Designing a nanobody against a Bosea DUF6894 protein

The target is a DUF6894 domain-containing protein from Bosea.

Target sequence: MPKFRVTSNDPQGSSRQSIDYPSEQAASDDAQRSLADMAKDALPDGKRAHFKVRVEDQAGEEVYCGSLDFQGHGREKREGRDTTES

Starting nanobody, numbered sequentially along the chain: QVQLVESGGGLVQPGGSLRLSCAASGFPRGGFRRYVMGWFRQAPGQGLEAVAAIPGIFHATYYADSVKGRFTISRDNSKNTLYLQMNSLRAEDTAVYYCAADENSDDFDPSDVDYWGQGTLVTVSS

Predicted structure:
């Protein structure tokens, strides 16, 4: 089976591994699914987070790159607290 | 401090099944998934053999040829737990099974393992 270099990044760090897949499509599909799983596992900590995966073939050519950029907030504060004057 | 604790070993007849678990603790939040997790085994009088490995992020699994089709590795990153389902067990599967964690390696090799469990004995005998 062809070997691919796979890289992942999240707020906790990065990893790099060589993994055998039956095809470029299989590697890319797994990377995309893994990107979603990274986000699922890291959330809902309520923080901004960036997640990235990258797949390269043996020639070093990029086969797939995907990223997710999460930003969220809760209910916005109401403008102006009650200050009866002052 | 990272600790790996195996469980689920025991005595089983040929053709039987066991499920090993490895509970990981001491990783910072989100740290477990950065590791390739896997199982090594050592039969009496033999060296360590890589049995199966599973990346934390990607889903491509490795199996030794001797266990393909019989063993299934899996993990639950939300519980920091690694599993090995062993089916159709044979006498030659008798060994101490070690949970292992390996970061940033091209191979799942004993010299690159960052953390080891203490081992759980699996005995396959009539």
């Amino acid at each position: 089976m062809p070997k691919f270099r796979v890289t992942s990044n999240d707020p906790q760090g990065s990893s790099r591994q060589s993994i055998d897949y039956p095809s470029e499509q299989a590697a890319s599909d797994d990377a995309q699914r893994s990107l979603a799983d990274m986000a699922k596992d890291a959330l809902p900590d309520g923080k901004r987070a960036h997640f990235k995966v990258r797949v390269e073939d043996q020639a070093g050519e990029e086969v797939y790159c995907g990223s997710l950029d999460f930003q969220g907030h809760g209910r916005e504060k109401r403008e102006g607290r009650d200050t009866t004057e002052s | 401090q990272v600790q790996l604790v195996e469980s689920g070993g025991g005595l089983v007849q040929p053709g039987g099944s066991l499920r090993l678990s490895c509970a990981a603790s001491g990783f910072p939040r989100g740290g477990f998934r950065r590791y390739v997790m896997g199982w090594f085994r050592q039969a009496p009088g033999q060296g360590l053999e890589a049995v199966a490995a599973i990346p934390g992020i990607f889903h491509a699994t490795y199996y030794a040829d001797s266990v393909k089709g019989r063993f299934t590795i899996s993990r639950d990153n939300s519980k920091n737990t690694l599993y090995l389902q062993m089916n159709s067990l044979r006498a030659e599967d008798t060994a101490v099974y070690y949970c292992a964690a390996d970061e940033n390696s091209d191979d799942f090799d004993p010299s690159d393992v960052d953390y080891w469990g203490q081992g759980t004995l699996v005995t396959v005998s009539s």

Every structure and outcome here reflects a computational view of the interface, not a bench measurement.

1. For p.Asn104Ser, predicted binding strength holds steady. The binder's Asn104, in CDR3, hydrogen-bonds to the backbone of target Arg16, which serine only grazes, so that bond looks dispensable. The starting sequence remains the best design so far, and only improvements are carried forward.

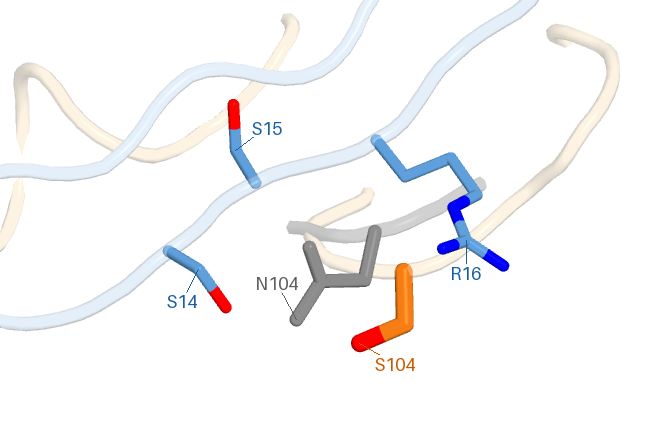
Binder p.Asn104Ser near target Ser14, Ser15 and Arg16, with the old side chain gray, the new one orange and target residues blue. Each close-up shows one of several predicted models, with close polar atoms joined by dashes; the text follows the consensus of the predictions, so the two can differ.

2. Set against the best design so far, p.Arg29Lys + p.Arg33Ser + p.Ile57Val is indistinguishable in predicted binding. The CDR1 swaps give up salt bridges to target Asp45 and Asp10 at no apparent net cost. In CDR2, valine keeps isoleucine's backbone hydrogen bond to target Ser34 and its packing against Met38.

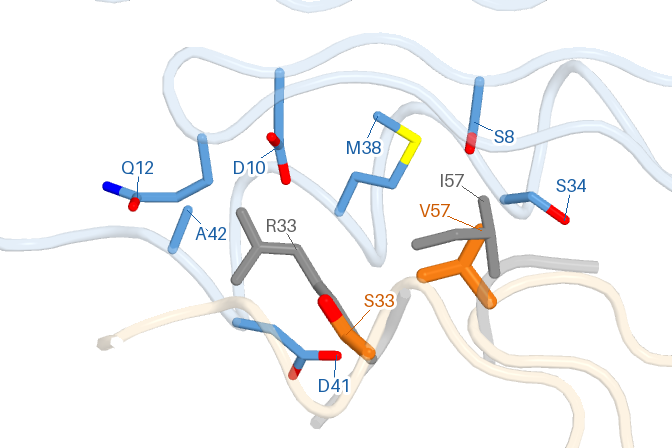
Binder p.Ile57Val and p.Arg33Ser with target Asp10, Ser34 and Met38.

3. The p.Arg29Ser + p.Ser105Thr + p.Asp107Ser variant is expected to bind about as strongly. The salt bridge to target Asp45 again seems expendable. Binder position 105 still only skims the target strand, and 107 makes no lasting contact either way.

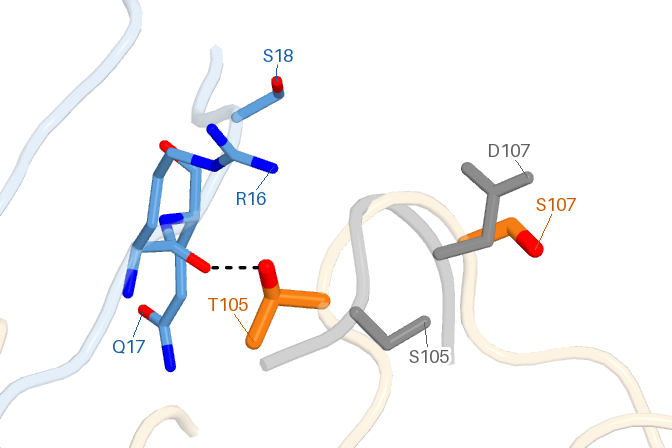
Binder p.Ser105Thr and p.Asp107Ser with target Arg16, Gln17 and Ser18.

4. Computed for p.Arg33Leu + p.Arg34His + p.Phe58Lys: weaker binding, with no reliable pose. The original arginines contact target Asp10 and Gly13, while Phe58, in CDR2, sits between target strands (Val6, Ser8, Ile19) and a helix (Ala31, Ser34). A charge in that largely nonpolar pocket is a plausible culprit, though the swaps cannot be separated.

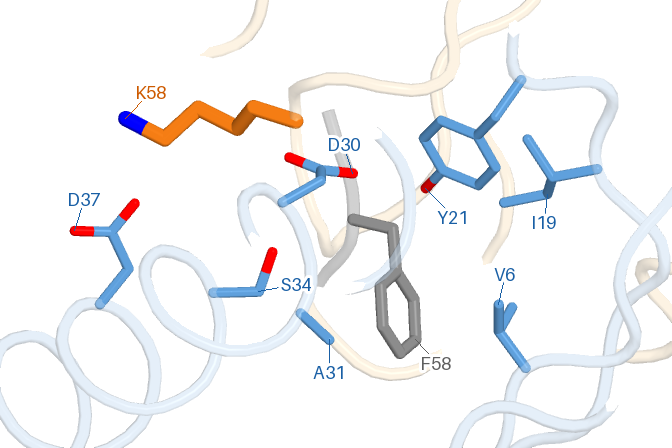
Binder p.Phe58Lys, overlaid on the earlier pose, with target Val6, Ile19 and Ala31.

5. With p.His59Tyr, predicted binding strength drops. The binder's His59, in CDR2, hydrogen-bonds to Asp30, Ser34 and Asp37 on the target helix. The variant cannot be placed with confidence, but the longer tyrosine presumably fails to reproduce the bonding geometry of histidine's ring nitrogens.

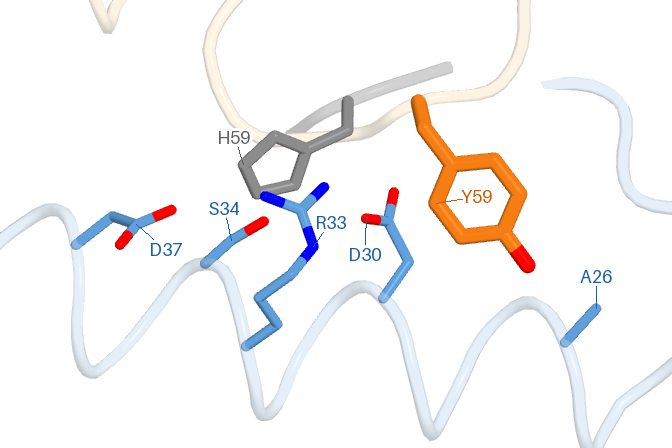
Binder p.His59Tyr with target Asp30, Ser34 and Asp37.

6. Compared with the best design so far, p.Phe58Ile + p.Asn104Asp + p.Asp106Thr is inferior in modelled binding. No dependable pose emerges. Branched isoleucine may fill the pocket less well than a flat ring, but the side chains bonding to target Arg16 and Arg5 change too.

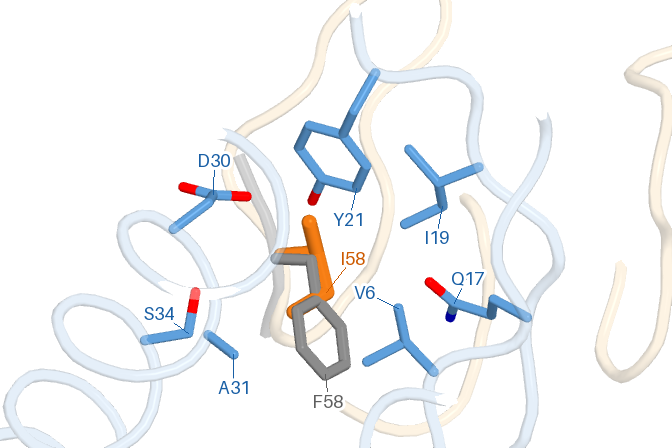
Binder p.Phe58Ile with target Val6, Ile19 and Ala31.

7. The p.Gly30Thr + p.Asn104Leu + p.Ser105Leu variant is predicted to bind about equally well. In CDR1, threonine merely brushes target Gln12, as glycine does. CDR3 loses its hydrogen bond to target Arg16 and its salt bridge to Arg5, suggesting that neither contributes much.

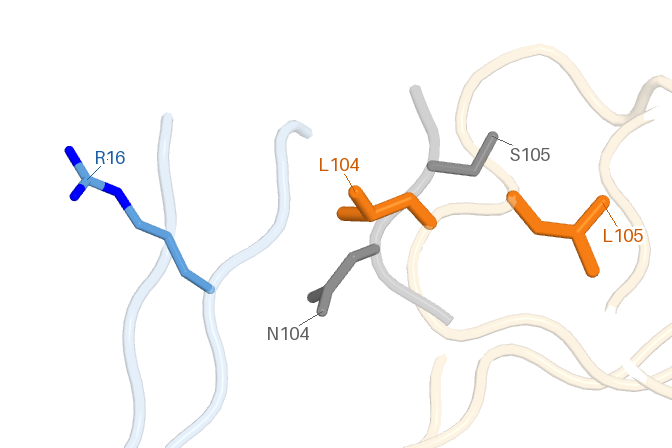
Binder p.Asn104Leu and p.Ser105Leu near target Arg16, with the old binder overlaid on the new pose.

8. For p.Asn104Asp alone, the calculation gives essentially unaltered binding. Aspartate loses touch with target Arg16. Since this is tolerated, the loss in step 6 more likely involves binder position 58 or 106.

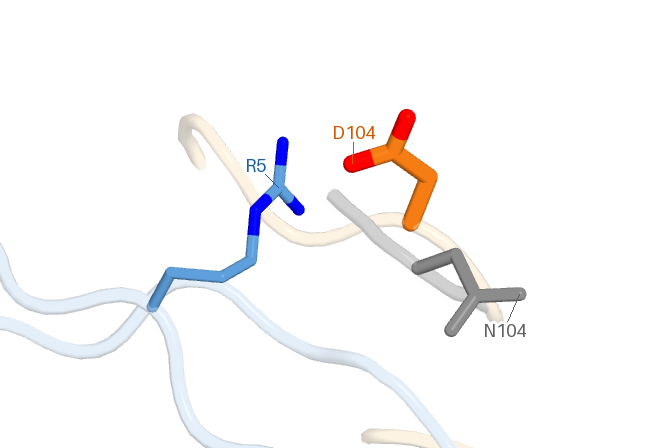
Binder p.Asn104Asp and target Arg5, with the old binder overlaid on the new pose.

9. For p.Ile57His + p.Phe58Ile + p.Asp106Leu, predicted affinity falls. The pose is uncertain, so the new contacts are unknown. Altering both hydrophobic CDR2 residues may disturb packing on target Met38 and in the neighboring pocket, and leucine cannot form the salt bridge to target Arg5.

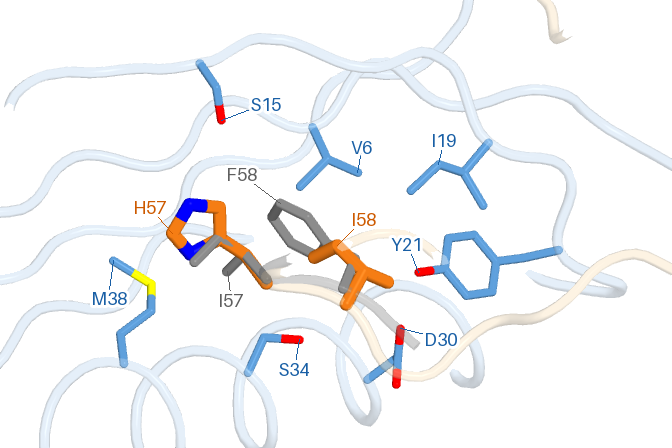
Binder p.Phe58Ile and p.Ile57His with target Val6, Ile19 and Met38.

10. Next to the best design so far, p.Ile57Ser + p.Phe58Asn + p.His59Gln shows poorer predicted binding. It has no convincing pose. Small polar residues replace the side chains packed against target Met38, Val6 and Ile19, and the helix-binding histidine goes too, so several losses may add up.

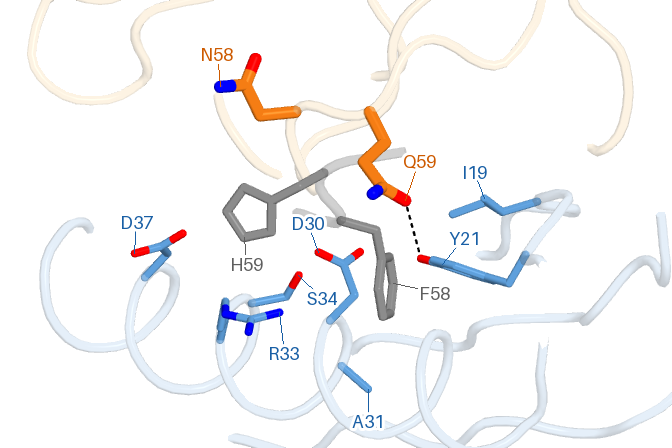
Binder p.His59Gln and p.Phe58Asn with target Ile19, Asp30, Ser34 and Asp37.

11. The p.Val36Ala variant is expected to bind much as before. The shorter CDR1 side chain gives up most of its packing on target Gln17. Binder Asp106 gains a salt bridge to target Arg16, which may compensate.

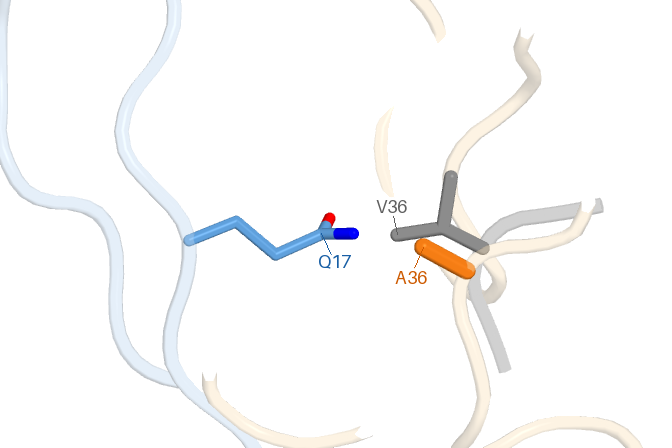
Binder p.Val36Ala with target Gln17.

12. Computed for p.Ile57Val: little change in binding. Valine is one carbon smaller but still rests on target Met38 and retains the backbone hydrogen bond to Ser34, consistent with step 2.

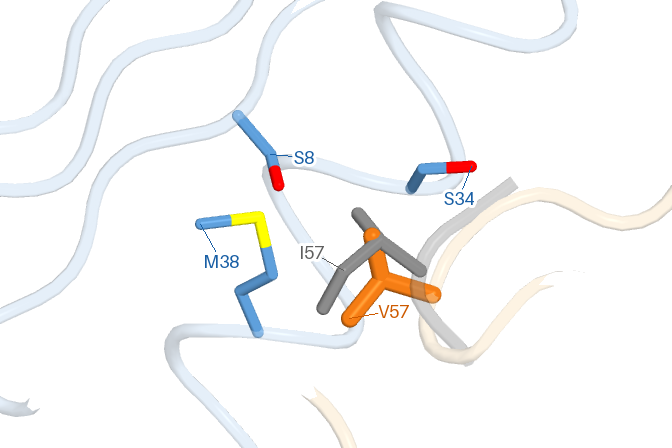
Binder p.Ile57Val with target Ser8, Ser34 and Met38.

13. With p.His59Asp, predicted binding strength shrinks. There is no trustworthy pose, but target Asp30 and Asp37 would likely repel a carboxylate. Neutral tyrosine also loses ground, so histidine's particular shape and hydrogen bonding probably matter beyond charge.

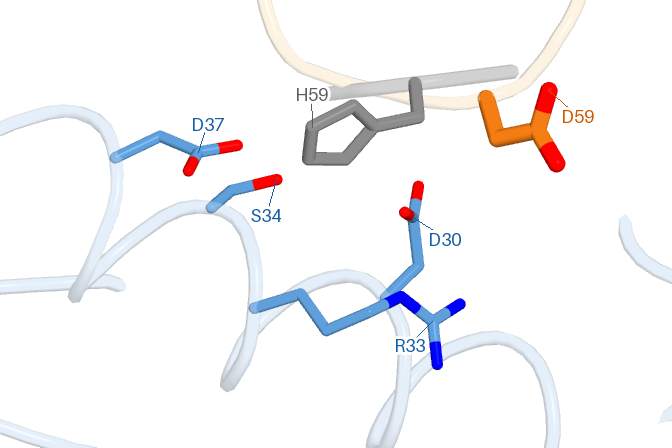
Binder p.His59Asp with target Asp30, Arg33, Ser34 and Asp37.

14. Set against the best design so far, p.Gly30Leu is superior in predicted binding. Glycine hardly reaches target Gln12, whereas leucine packs against both Gln12 and Ala42, a reach that threonine lacks in step 7. Binder Arg33 also gains a salt bridge to target Asp41, and binder His59 a hydrogen bond to the target's own Arg33. The added bulk may help seat CDR1, and this swap is carried forward.

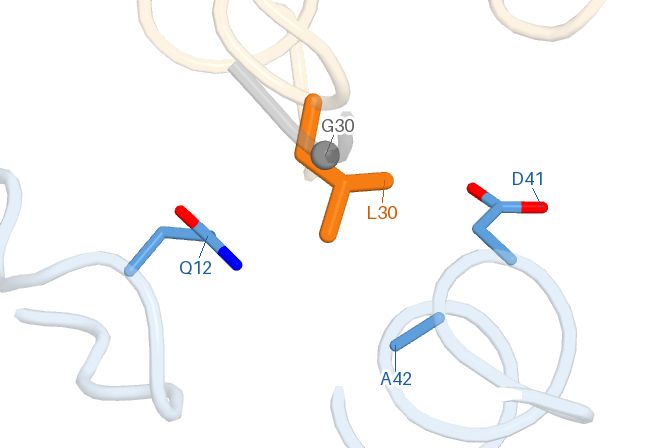
Binder p.Gly30Leu with target Gln12, Asp41 and Ala42.

15. The p.Arg29His + p.Tyr35Trp + p.Phe58Thr variant is predicted to bind far less strongly, and its placement is unresolved. Beforehand, binder Arg29 holds target Ala42 and Asp45, binder Tyr35 has no stable contact, and the pocket around binder Phe58 now includes target Val53. Threonine likely underfills that pocket, although the CDR1 swaps could share the blame.

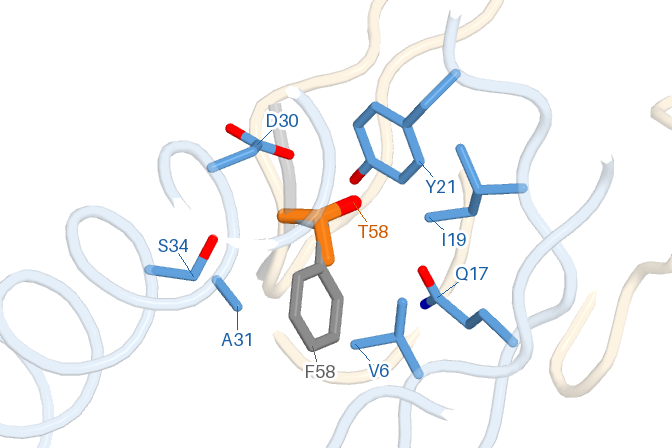
Binder p.Phe58Thr with target Val6, Ile19 and Ala31.

16. For p.Arg29Phe + p.Leu30Gly + p.Asp107Gly, computed binding is about unchanged. Leucine's packing and arginine's bonds to target Ala42 and Asp45 disappear, while binder position 107 stays out of contact. The new Phe29 leans on target Gln12 and may stand in for leucine, but the contacts do not fully explain the tie. The Leu30 design stays.

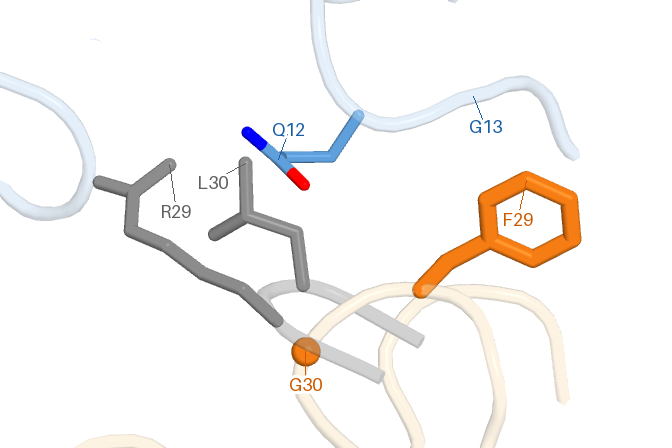
Binder p.Arg29Phe and p.Leu30Gly near target Gln12 and Gly13, with the old binder overlaid on the new pose.

17. For p.Arg33His, predicted binding strength declines. Binder Arg33 now forms salt bridges with target Asp10 and Asp41, lies against Met38 and hydrogen-bonds to its backbone. The shorter, mostly neutral histidine manages only a hydrogen bond to Asp10, and hydrogen bonds to target Ser14 and Arg33 vanish elsewhere. Arginine's wider role in the Leu30 design may explain why replacing it costs more than in step 2.

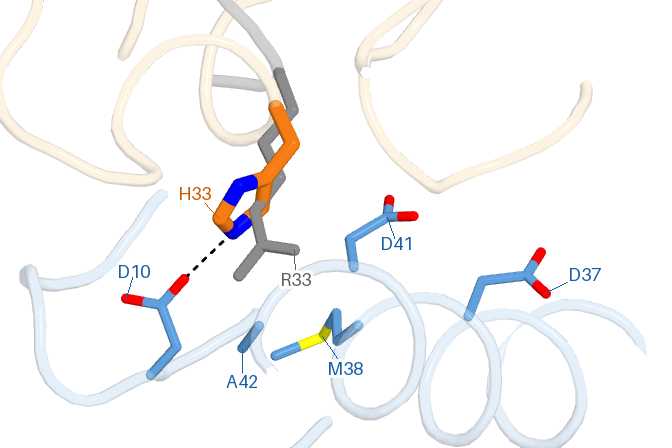
Binder p.Arg33His with target Asp10, Met38 and Asp41.

18. Compared with the best design so far, p.Ala60Met + p.Glu103Lys + p.Ser105Tyr is far superior in modelled binding. In CDR2, alanine touches only target Tyr21, while the long, flexible methionine also reaches Met1 and Ile19. In CDR3, Lys103 makes a backbone hydrogen bond to target Gln17, where glutamate has no regular partner. Tyr105 turns serine's glancing contact into packing on target Gln17 and Ser18, with a backbone-to-backbone hydrogen bond to Ser18. Elsewhere, contacts form with target Thr7, Ser8 and Gln12 as hydrogen bonds to Ser14 and Arg33 lapse. Broader nonpolar packing and closer strand pairing could both contribute, but no swap is tested alone. All three are kept.

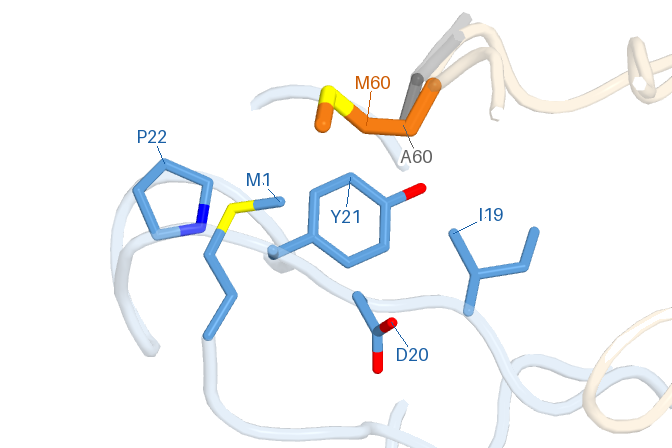
Binder p.Ala60Met with target Met1, Ile19 and Tyr21.

19. The p.Arg29Ile + p.Arg33His + p.Asp107Glu variant is expected to bind much less strongly. Removing both arginines erases the salt bridges to target Asp10, Asp41 and Asp45, leaving a hydrogen bond to Asp10. Binder positions 106 and 107 also lose their salt bridges to target Lys3, and binder Lys103 its bond to target Gln17, although a bond to target Ser18 appears. Losing charge pairs in both loops plausibly explains a larger drop than in step 17.

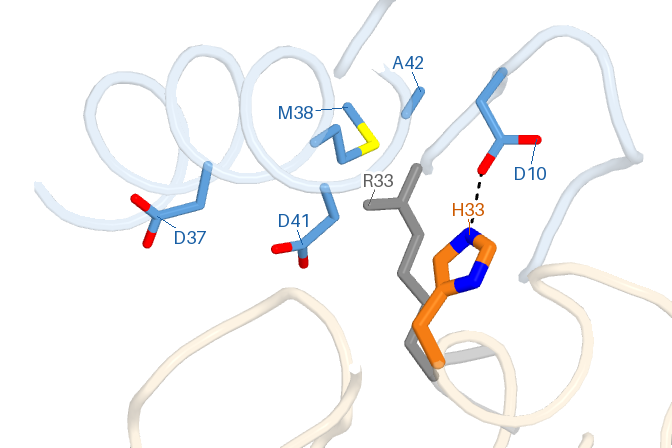
Binder p.Arg33His with target Asp10, Met38 and Asp41.

The best design overall comes from step 18 and carries p.Gly30Leu + p.Ala60Met + p.Glu103Lys + p.Ser105Tyr. Its interface is modelled with confidence, and its predicted binding is far better than the starting nanobody's.

Final sequence: QVQLVESGGGLVQPGGSLRLSCAASGFPRLGFRRYVMGWFRQAPGQGLEAVAAIPGIFHMTYYADSVKGRFTISRDNSKNTLYLQMNSLRAEDTAVYYCAADKNYDDFDPSDVDYWGQGTLVTVSS

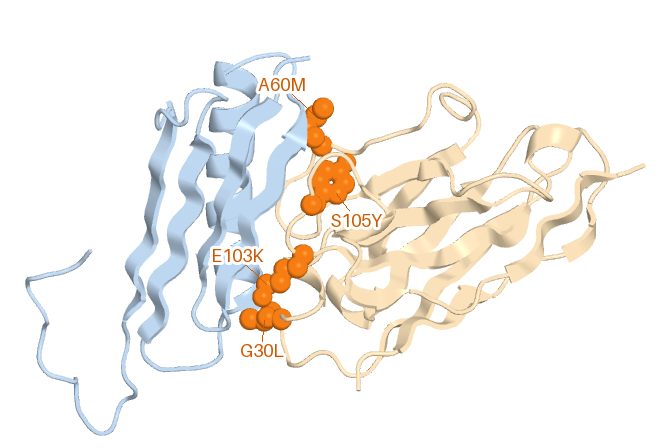
The final complex, with the target pale blue, the binder pale orange and side chains that differ from the start as orange spheres.

For this target, the predictions favor a CDR2 with Phe58 in the pocket between strands and helix, and His59 bonding to target Asp30, Ser34 and Asp37. Both single swaps at 59 lose ground. So does every variant lacking Phe58, though each carries other swaps. Binder position 57 accepts either isoleucine or valine against target Met38.

Around that core, they favor a bulky nonpolar residue such as binder Leu30 against target Gln12 and Ala42, paired with the long, positive binder Arg33 spanning target Asp10 and Asp41. Binder Met60, Lys103 and Tyr105 are favored as a set, adding packing and backbone bonds around the target strand at Gln17 to Ile19. Binder positions 36 and 104 look tolerant in the starting design. The changes to avoid are smaller or charged residues at 58, tyrosine or aspartate at 59 and, once Leu30 is present, replacing binder Arg33 with histidine, especially while removing other charge pairs.